# Fitting a minibinder to a DUF6314 protein

The surface covered here belongs to a DUF6314 family protein from Devosia sp. It consists mostly of strands, with aromatic and aliphatic side chains among charged ones. A 92-residue minibinder lays a short helix and loop across it, pairs a strand with one of the target's, and rests a second helix nearby.

Target sequence: MASTDRDVQAGDLRGLVGDWSFRRSVTGGSIMTGQATFGRVGDNCLNYAETGTLTLADGKDYAFERRYIYELRGGGFRVMFDEKPPRLFQDVDLDLSGGALIGGGFHNCAPDVYASTYRFDLPVGFRIAHDVSGPRKAYGIVTDYARR

Starting binder: MKKPPTPTIPRYEDEDGDAEVVMEPEVESSESVSELFPLPPKTILRVEARKDEDGNIVYIVILGGNRIYAKNDELLLDFLRKQFPSFDFSFD

Here is the predicted structure of the unmutated complex.
């Protein structure tokens, strides 16, 4: 009986390494499309970088770039804002469910709260969904990634 | 430091050459109504300006690990005003 069928290991997420295309939709109608790369910078540390086009609901376009740091661990991962020093965005526990790695993140970004869902169908694709709420915010962000 | 309620973007002058920082207020996530990307609770809103090959001023908005490229004054102001509607951005 292999424990890998029931326990998530940091190595299970190394399949993120490589290049991805993505489409991101926001509740208000803004769309982001582009390319993302996970690059390995240590045994359990990945740099995430994306470049693409942001199209606002009124049609205005901007080029954009975004970076995160992913720290892989047994049972899941941490996502950090790529600042100096880095700050935690979410700490995510993953379970194997129906052949997919599925988990959620829940974090205060006071006064705002993120409730997020992660689904990895590696090596082919993954999806990240954020539900964001706060005194002045109520929206969702859904990003679909496909292996290039 | 006092946060000015009306950040003013100086007119970029060509004597400095490459990109220069034109503003860097500290902002709170709650001041943004951005639906575009997660932000840390507090961060620096940094705007850099440079010239392109044709001599036009272009801007880079740097915020929370994101870089947004605005190709002209109108796109920069539109982006900033949409993200921080309680601020009164203007050029000198």

All structures and binding effects described here are computed, not measured. Each variant changes the binder and is compared with the parent, the best design so far.

## Variant 1

Binder Glu35, in the first helix, packs against target Tyr139, and loop residue Pro41 against target Cys109. What do Glu35→Gln and Pro41→Ala do?

Prediction: Binding is essentially unchanged. Gln35 adds hydrogen bonds to target Tyr114 and Tyr139, while Ala41 only grazes Cys109. The effects may cancel, or both be small.

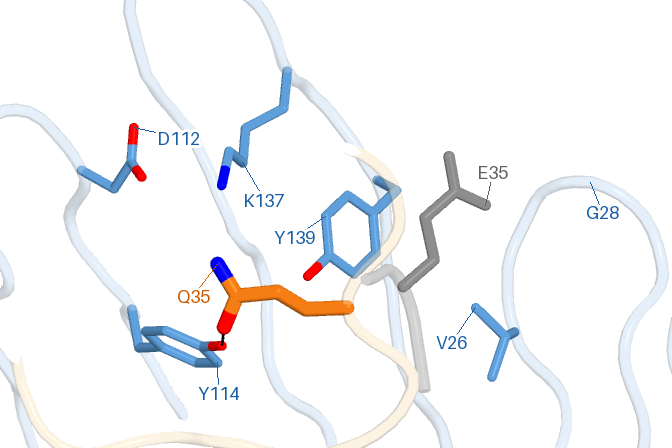
Glu35→Gln near target Tyr114 and Tyr139, with the old side chain gray, the new one orange and target residues blue. The close-ups each come from a single predicted structure, whose polar contacts are dashed; the text goes by what most predictions agree on, which may be fewer bonds.

## Variant 2

The binder's Thr43 hydrogen-bonds to target Glu83, its strand residue Arg67 pairs with target Glu65, and Phe79 in its second helix lies on target Tyr62. How does it fare with Thr43→Tyr, Arg67→His and Phe79→Ile?

Prediction: The calculation strongly disfavors this variant and finds no reliable placement. Losing the aromatic ring against Tyr62 could matter, but the changes cannot be separated.

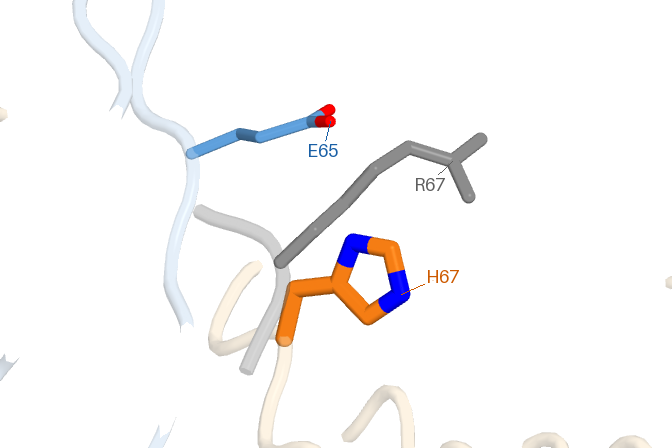
Arg67→His beside target Glu65, laid onto the parent's pose.

## Variant 3

Binder Leu36 nestles against target Met32, Leu54 and Leu56, Ile68 touches target Tyr62, and Asp78 forms a salt bridge with target Lys60. What follows from Leu36→Ile, Ile68→Leu and Asp78→Arg?

Prediction: A much weaker binder is expected, with no trustworthy pose. Arginine would put a positive charge beside Lys60, and the other swaps alter side-chain branching, so any of them might contribute.

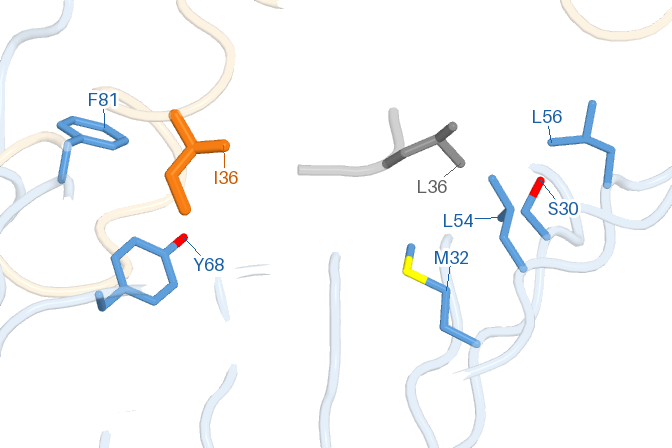
Leu36→Ile near target Met32, Leu54 and Leu56, laid onto the parent's pose.

## Variant 4

Binder Glu35 and Pro41 rest on target Tyr139 and Cys109, respectively. What about Glu35→Arg with Pro41→Leu?

Prediction: The variant comes out level. Both new side chains keep those contacts, though binder Ser29 loses its backbone hydrogen bond to target Lys137. Charge at position 35 seems to matter little.

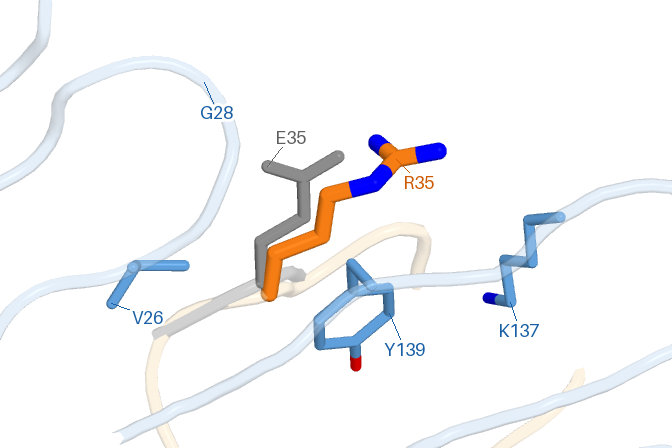
Glu35→Arg near target Lys137 and Tyr139.

## Variant 5

Binder Ser29, in a loop, bonds through its backbone to target Lys137, and Pro41 touches target Cys109. How do Ser29→Arg and Pro41→Lys affect the interface?

Prediction: Modelled binding holds steady. Lys41 still meets Cys109, and Arg29 forms a salt bridge with target Asp112. Its closeness to the positive Lys137 may offset that attraction.

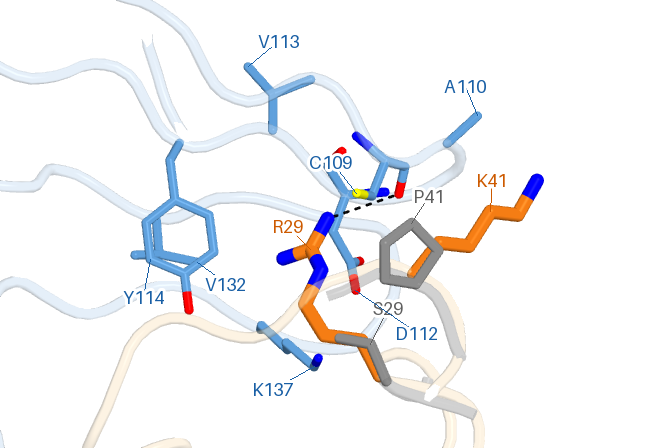
Ser29→Arg and Pro41→Lys around target Cys109, Asp112 and Lys137.

## Variant 6

Binder Phe37 brushes target Arg66 and its surroundings, Phe79 lies on target Tyr62, and Lys82 pairs with target Asp58. What comes of Phe37→Tyr, Phe79→Ile and Lys82→Ser?

Prediction: The variant falls far behind, without a dependable pose. It shares Phe79→Ile with variant 2, casting suspicion on that change, although serine also cannot keep the salt bridge.

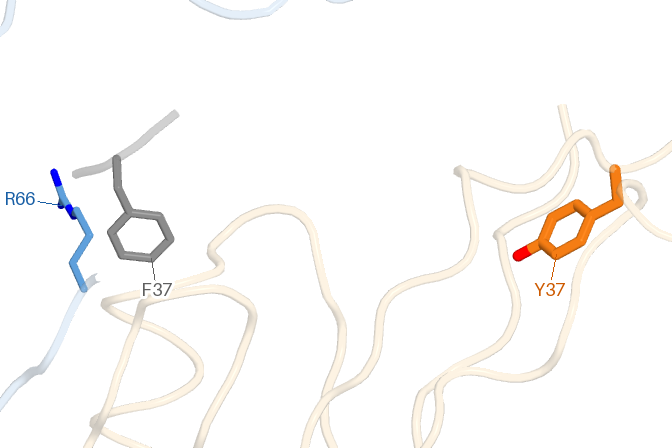
Phe37→Tyr beside target Arg66, laid onto the parent's pose.

## Variant 7

Binder Ser29 bonds to target Lys137, and loop residue Pro38 sits against target Phe81, Phe89 and Tyr114. Binder Tyr69 pairs with target Ala63, and both packs against and hydrogen-bonds to target Glu65. What do Ser29→Pro, Pro38→Leu and Tyr69→Asn do?

Prediction: The modelled interface deteriorates sharply. Pro29 has no lasting contact, and Asn69 retains only the backbone pairing. Leu38 reaches the same aromatics, but neighboring loop contacts disappear, perhaps because proline helped shape the loop.

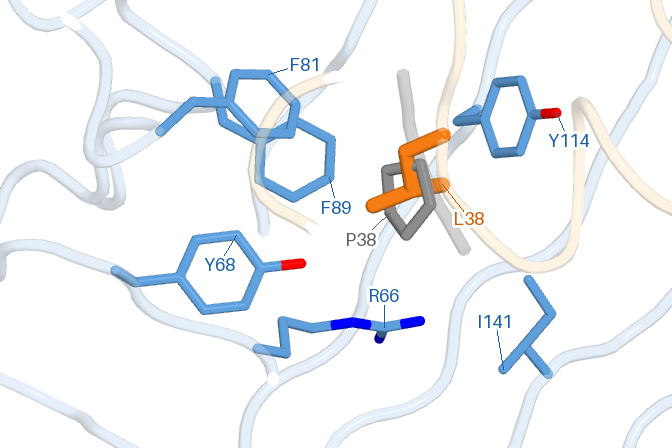
Pro38→Leu among target Phe81, Phe89 and Tyr114.

## Variant 8

Binder Pro10 has no lasting target contact, Glu35 rests on target Tyr139, and Gly65, just before the pairing strand, bonds to the backbone of target Arg67. Where do Pro10→Lys, Glu35→Gln and Gly65→Ser lead?

Prediction: This is expected to be a stronger binder, and it becomes the parent with all three changes. Lys10 stays off the interface and Gln35 stays on Tyr139. Ser65 keeps the pairing, adds a hydrogen bond to Arg67's backbone, and packs against target Arg67 and Asp82. Its hydroxyl is a plausible, though unisolated, source of the gain.

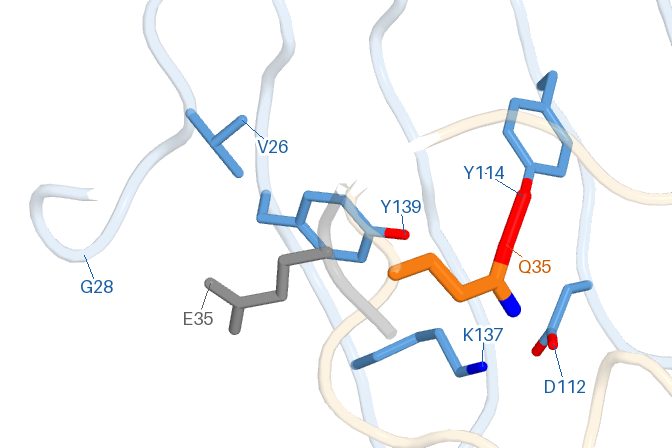
Glu35→Gln near target Tyr114 and Tyr139.

## Variant 9

Binder Ser29 touches target Cys109 and Lys137, Gln35 meets target Tyr139, and Leu36 occupies the target's Met32, Leu54 and Leu56 patch. What happens with Ser29→Pro, Gln35→Asn and Leu36→Phe?

Prediction: There is no clear difference. Pro29 preserves serine's contacts, and Asn35 hydrogen-bonds to target Tyr114 and Tyr139. Phe36 extends to target Val26 and Ser30, suggesting that this hydrophobic patch has room for a ring.

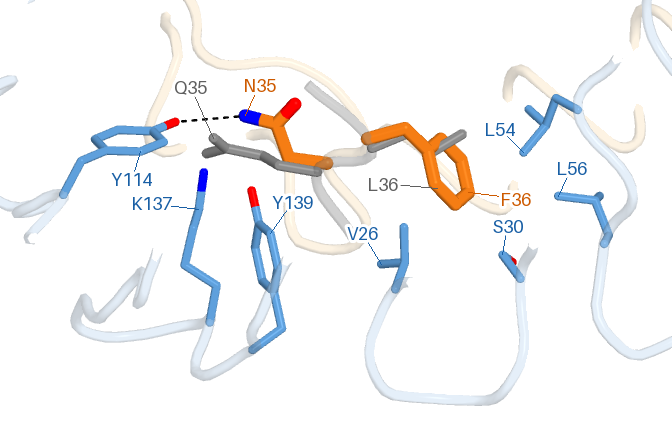
Leu36→Phe and Gln35→Asn near target Val26, Leu54, Leu56 and Tyr139.

## Variant 10

In the binder's loop, Pro41 touches target Cys109, while Thr43 now only skims target Glu83 and Arg87. How do Pro41→Glu and Thr43→Ala fare?

Prediction: The calculation has no real preference. Glu41 keeps the Cys109 contact and Ala43 grazes Arg87, so both positions appear peripheral.

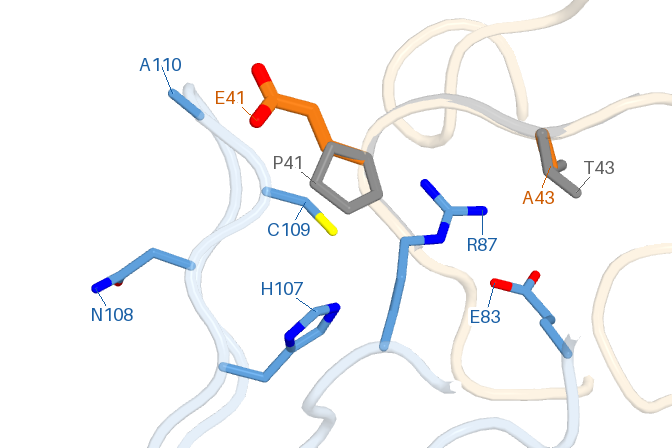
Pro41→Glu and Thr43→Ala near target Glu83, Arg87 and Cys109.

## Variant 11

Binder loop residue Glu28 has no regular partner, Gln35 lies on target Tyr139, and Tyr69 contacts target Ala63 and Glu65. What is the effect of Glu28→Ser, Gln35→Ala and Tyr69→His?

Prediction: The variant keeps pace with the parent. Ser28 remains free, and Ala35 packs against target Val132, Tyr139 and Ile141. His69 retains the Ala63 contacts and the Glu65 hydrogen bond, so a smaller polar ring may suffice.

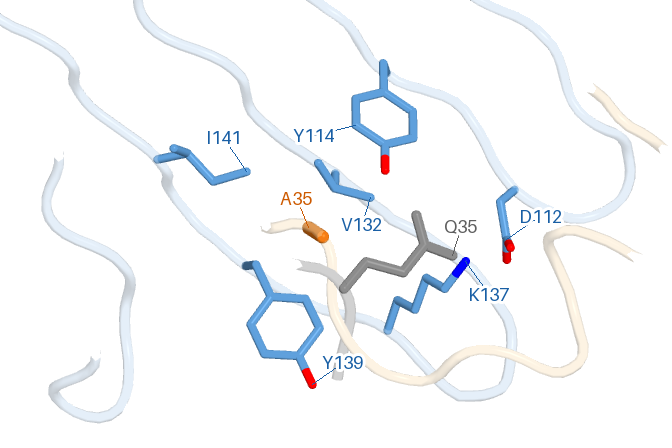
Gln35→Ala near target Val132, Tyr139 and Ile141.

## Variant 12

Binder Pro41 sits on target Cys109, whereas Ser90, near the chain's end, makes no stable target contact. What do Pro41→Glu and Ser90→Thr bring?

Prediction: Expected binding stays much the same. Glu41 again touches Cys109 and Thr90 gains no partner, consistent with undemanding positions.

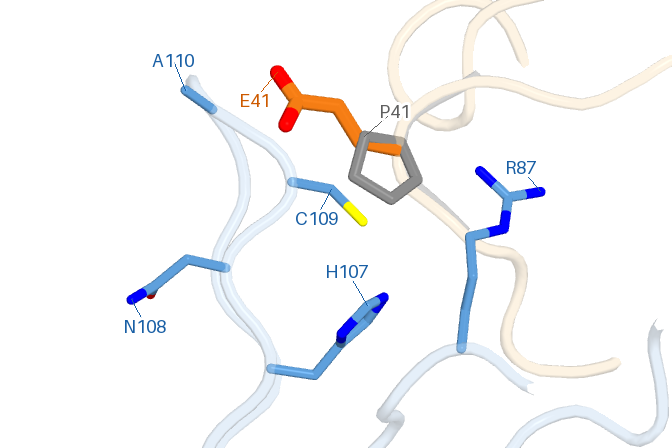
Pro41→Glu near target Arg87 and Cys109.

## Variant 13

Binder loop residue Leu39 bonds through its backbone to target His107, Phe79 lies on target Tyr62, and Lys82 pairs with target Asp58. What results from Leu39→Glu, Phe79→Val and Lys82→Gln?

Prediction: Together they are predicted to diminish binding. Glu39 and Val79 keep their partners, while Gln82 trades the salt bridge for packing on target Leu56. Every variant replacing Phe79 has fallen behind, hinting that smaller branched side chains cover Tyr62 less well, though other changes always came along.

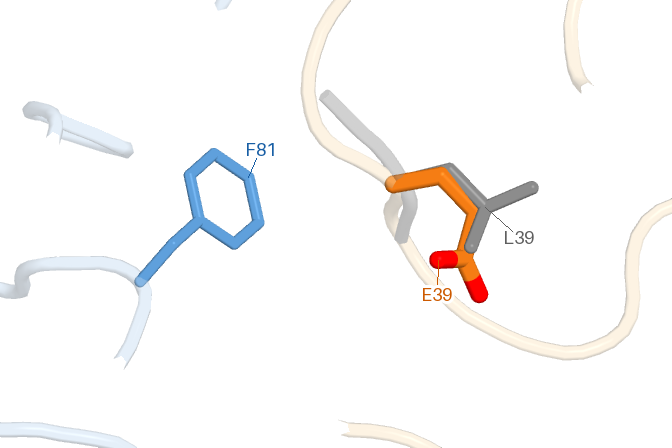
Leu39→Glu beside target Phe81.

## Variant 14

Binder Arg67 pairs backbone to backbone with target Glu65, and Gln83 in the second helix has no consistent target contact. How does the design respond to Arg67→Lys and Gln83→Phe?

Prediction: The modelled interface improves, and both changes pass into the new parent. Lys67 preserves the pairing, and Phe83 reaches target Leu56. Binder Ser34 and Gln35 also gain contacts. Covering a hydrophobic leucine with a ring is a likely benefit, though neither change is tested alone.

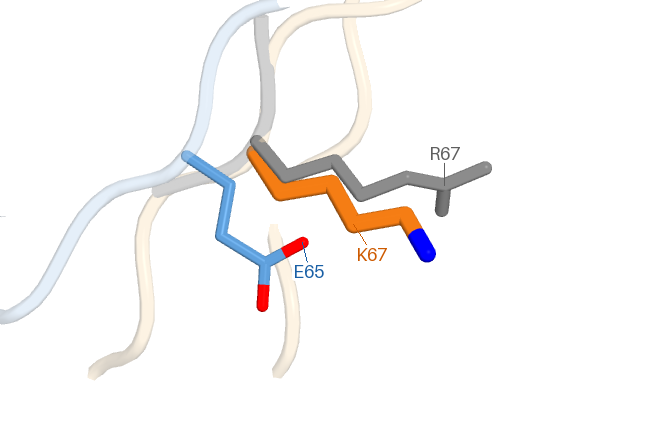
Arg67→Lys beside target Glu65.

## Variant 15

Binder Ser34, in the first helix, hydrogen-bonds to target Tyr114 and Tyr139, and Pro38 sits against target Phe81, Phe89 and Tyr114. What do Ser34→Asn and Pro38→Leu do here?

Prediction: A weaker binder is expected. Asn34 makes only a backbone bond to Tyr139, and Leu38 leaves Phe81 while reaching target Tyr68 and His130. Both variants carrying Leu38 lose ground, suggesting that compact proline suits this aromatic cluster better.

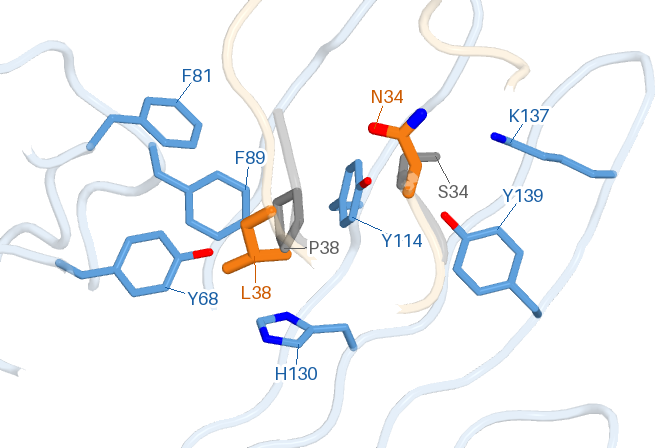
Pro38→Leu and Ser34→Asn near target Phe81, Phe89, Tyr114 and Tyr139.

## Variant 16

Binder Leu39 lightly touches target Phe81, His107 and Cys109. In the second helix, Leu75 packs against target Lys60 and Tyr62, and Asp78 pairs with Lys60. What follows from Leu39→His, Leu75→Phe and Asp78→Ala?

Prediction: The calculation disfavors the variant. His39 remains marginal, and Phe75 adds contact with target Asp61. Ala78 still touches Lys60 but cannot form the salt bridge, a possible cause that also fits variant 3.

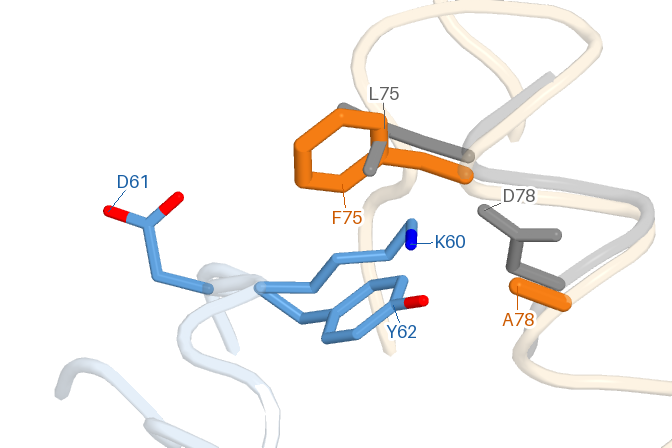
Leu75→Phe and Asp78→Ala near target Lys60, Asp61 and Tyr62.

## What this target wants

The best design overall is variant 14, carrying Pro10→Lys, Glu35→Gln, Gly65→Ser, Arg67→Lys and Gln83→Phe. Its interface is confidently modelled, and it is predicted to bind more strongly than the start.

Final binder: MKKPPTPTIKRYEDEDGDAEVVMEPEVESSESVSQLFPLPPKTILRVEARKDEDGNIVYIVILGSNKIYAKNDELLLDFLRKFFPSFDFSFD

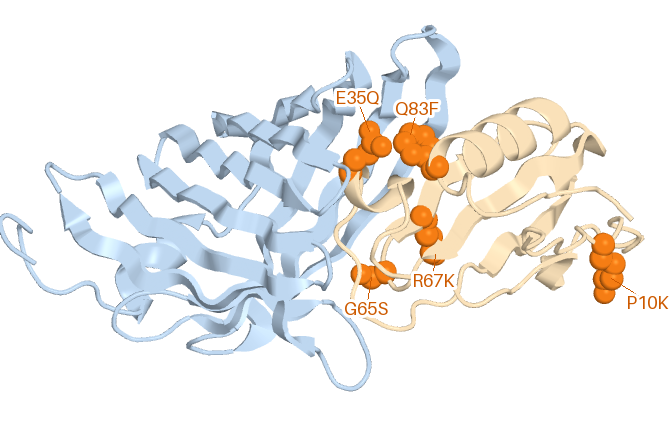
The final complex, with the target pale blue, the binder pale orange and side chains that differ from the start as orange spheres.

The predictions favor hydrophobic cover for the target's Met32, Leu54 and Leu56, with leucine or phenylalanine at binder position 36 and phenylalanine at 83. They also favor binder Pro38 against target Phe81, Phe89 and Tyr114, with a small hydrogen-bonding Ser34 nearby.

Along the target strand from Ala63 to Arg67, the preferred designs keep backbone pairing, with binder Ser65 and a hydrogen-bonding ring, tyrosine or histidine, at 69. In the second helix they keep Leu75 and Phe79 against target Tyr62, and an acidic residue at 78 facing target Lys60.

Binder positions 35 and 41 accept varied side chains, and extra hydrogen bonds or salt bridges around positions 29 and 35 bring no assured gain. The calculations argue against leucine at 38, isoleucine or valine at 79, and removing the negative charge at 78, although each warning rests on variants with several changes.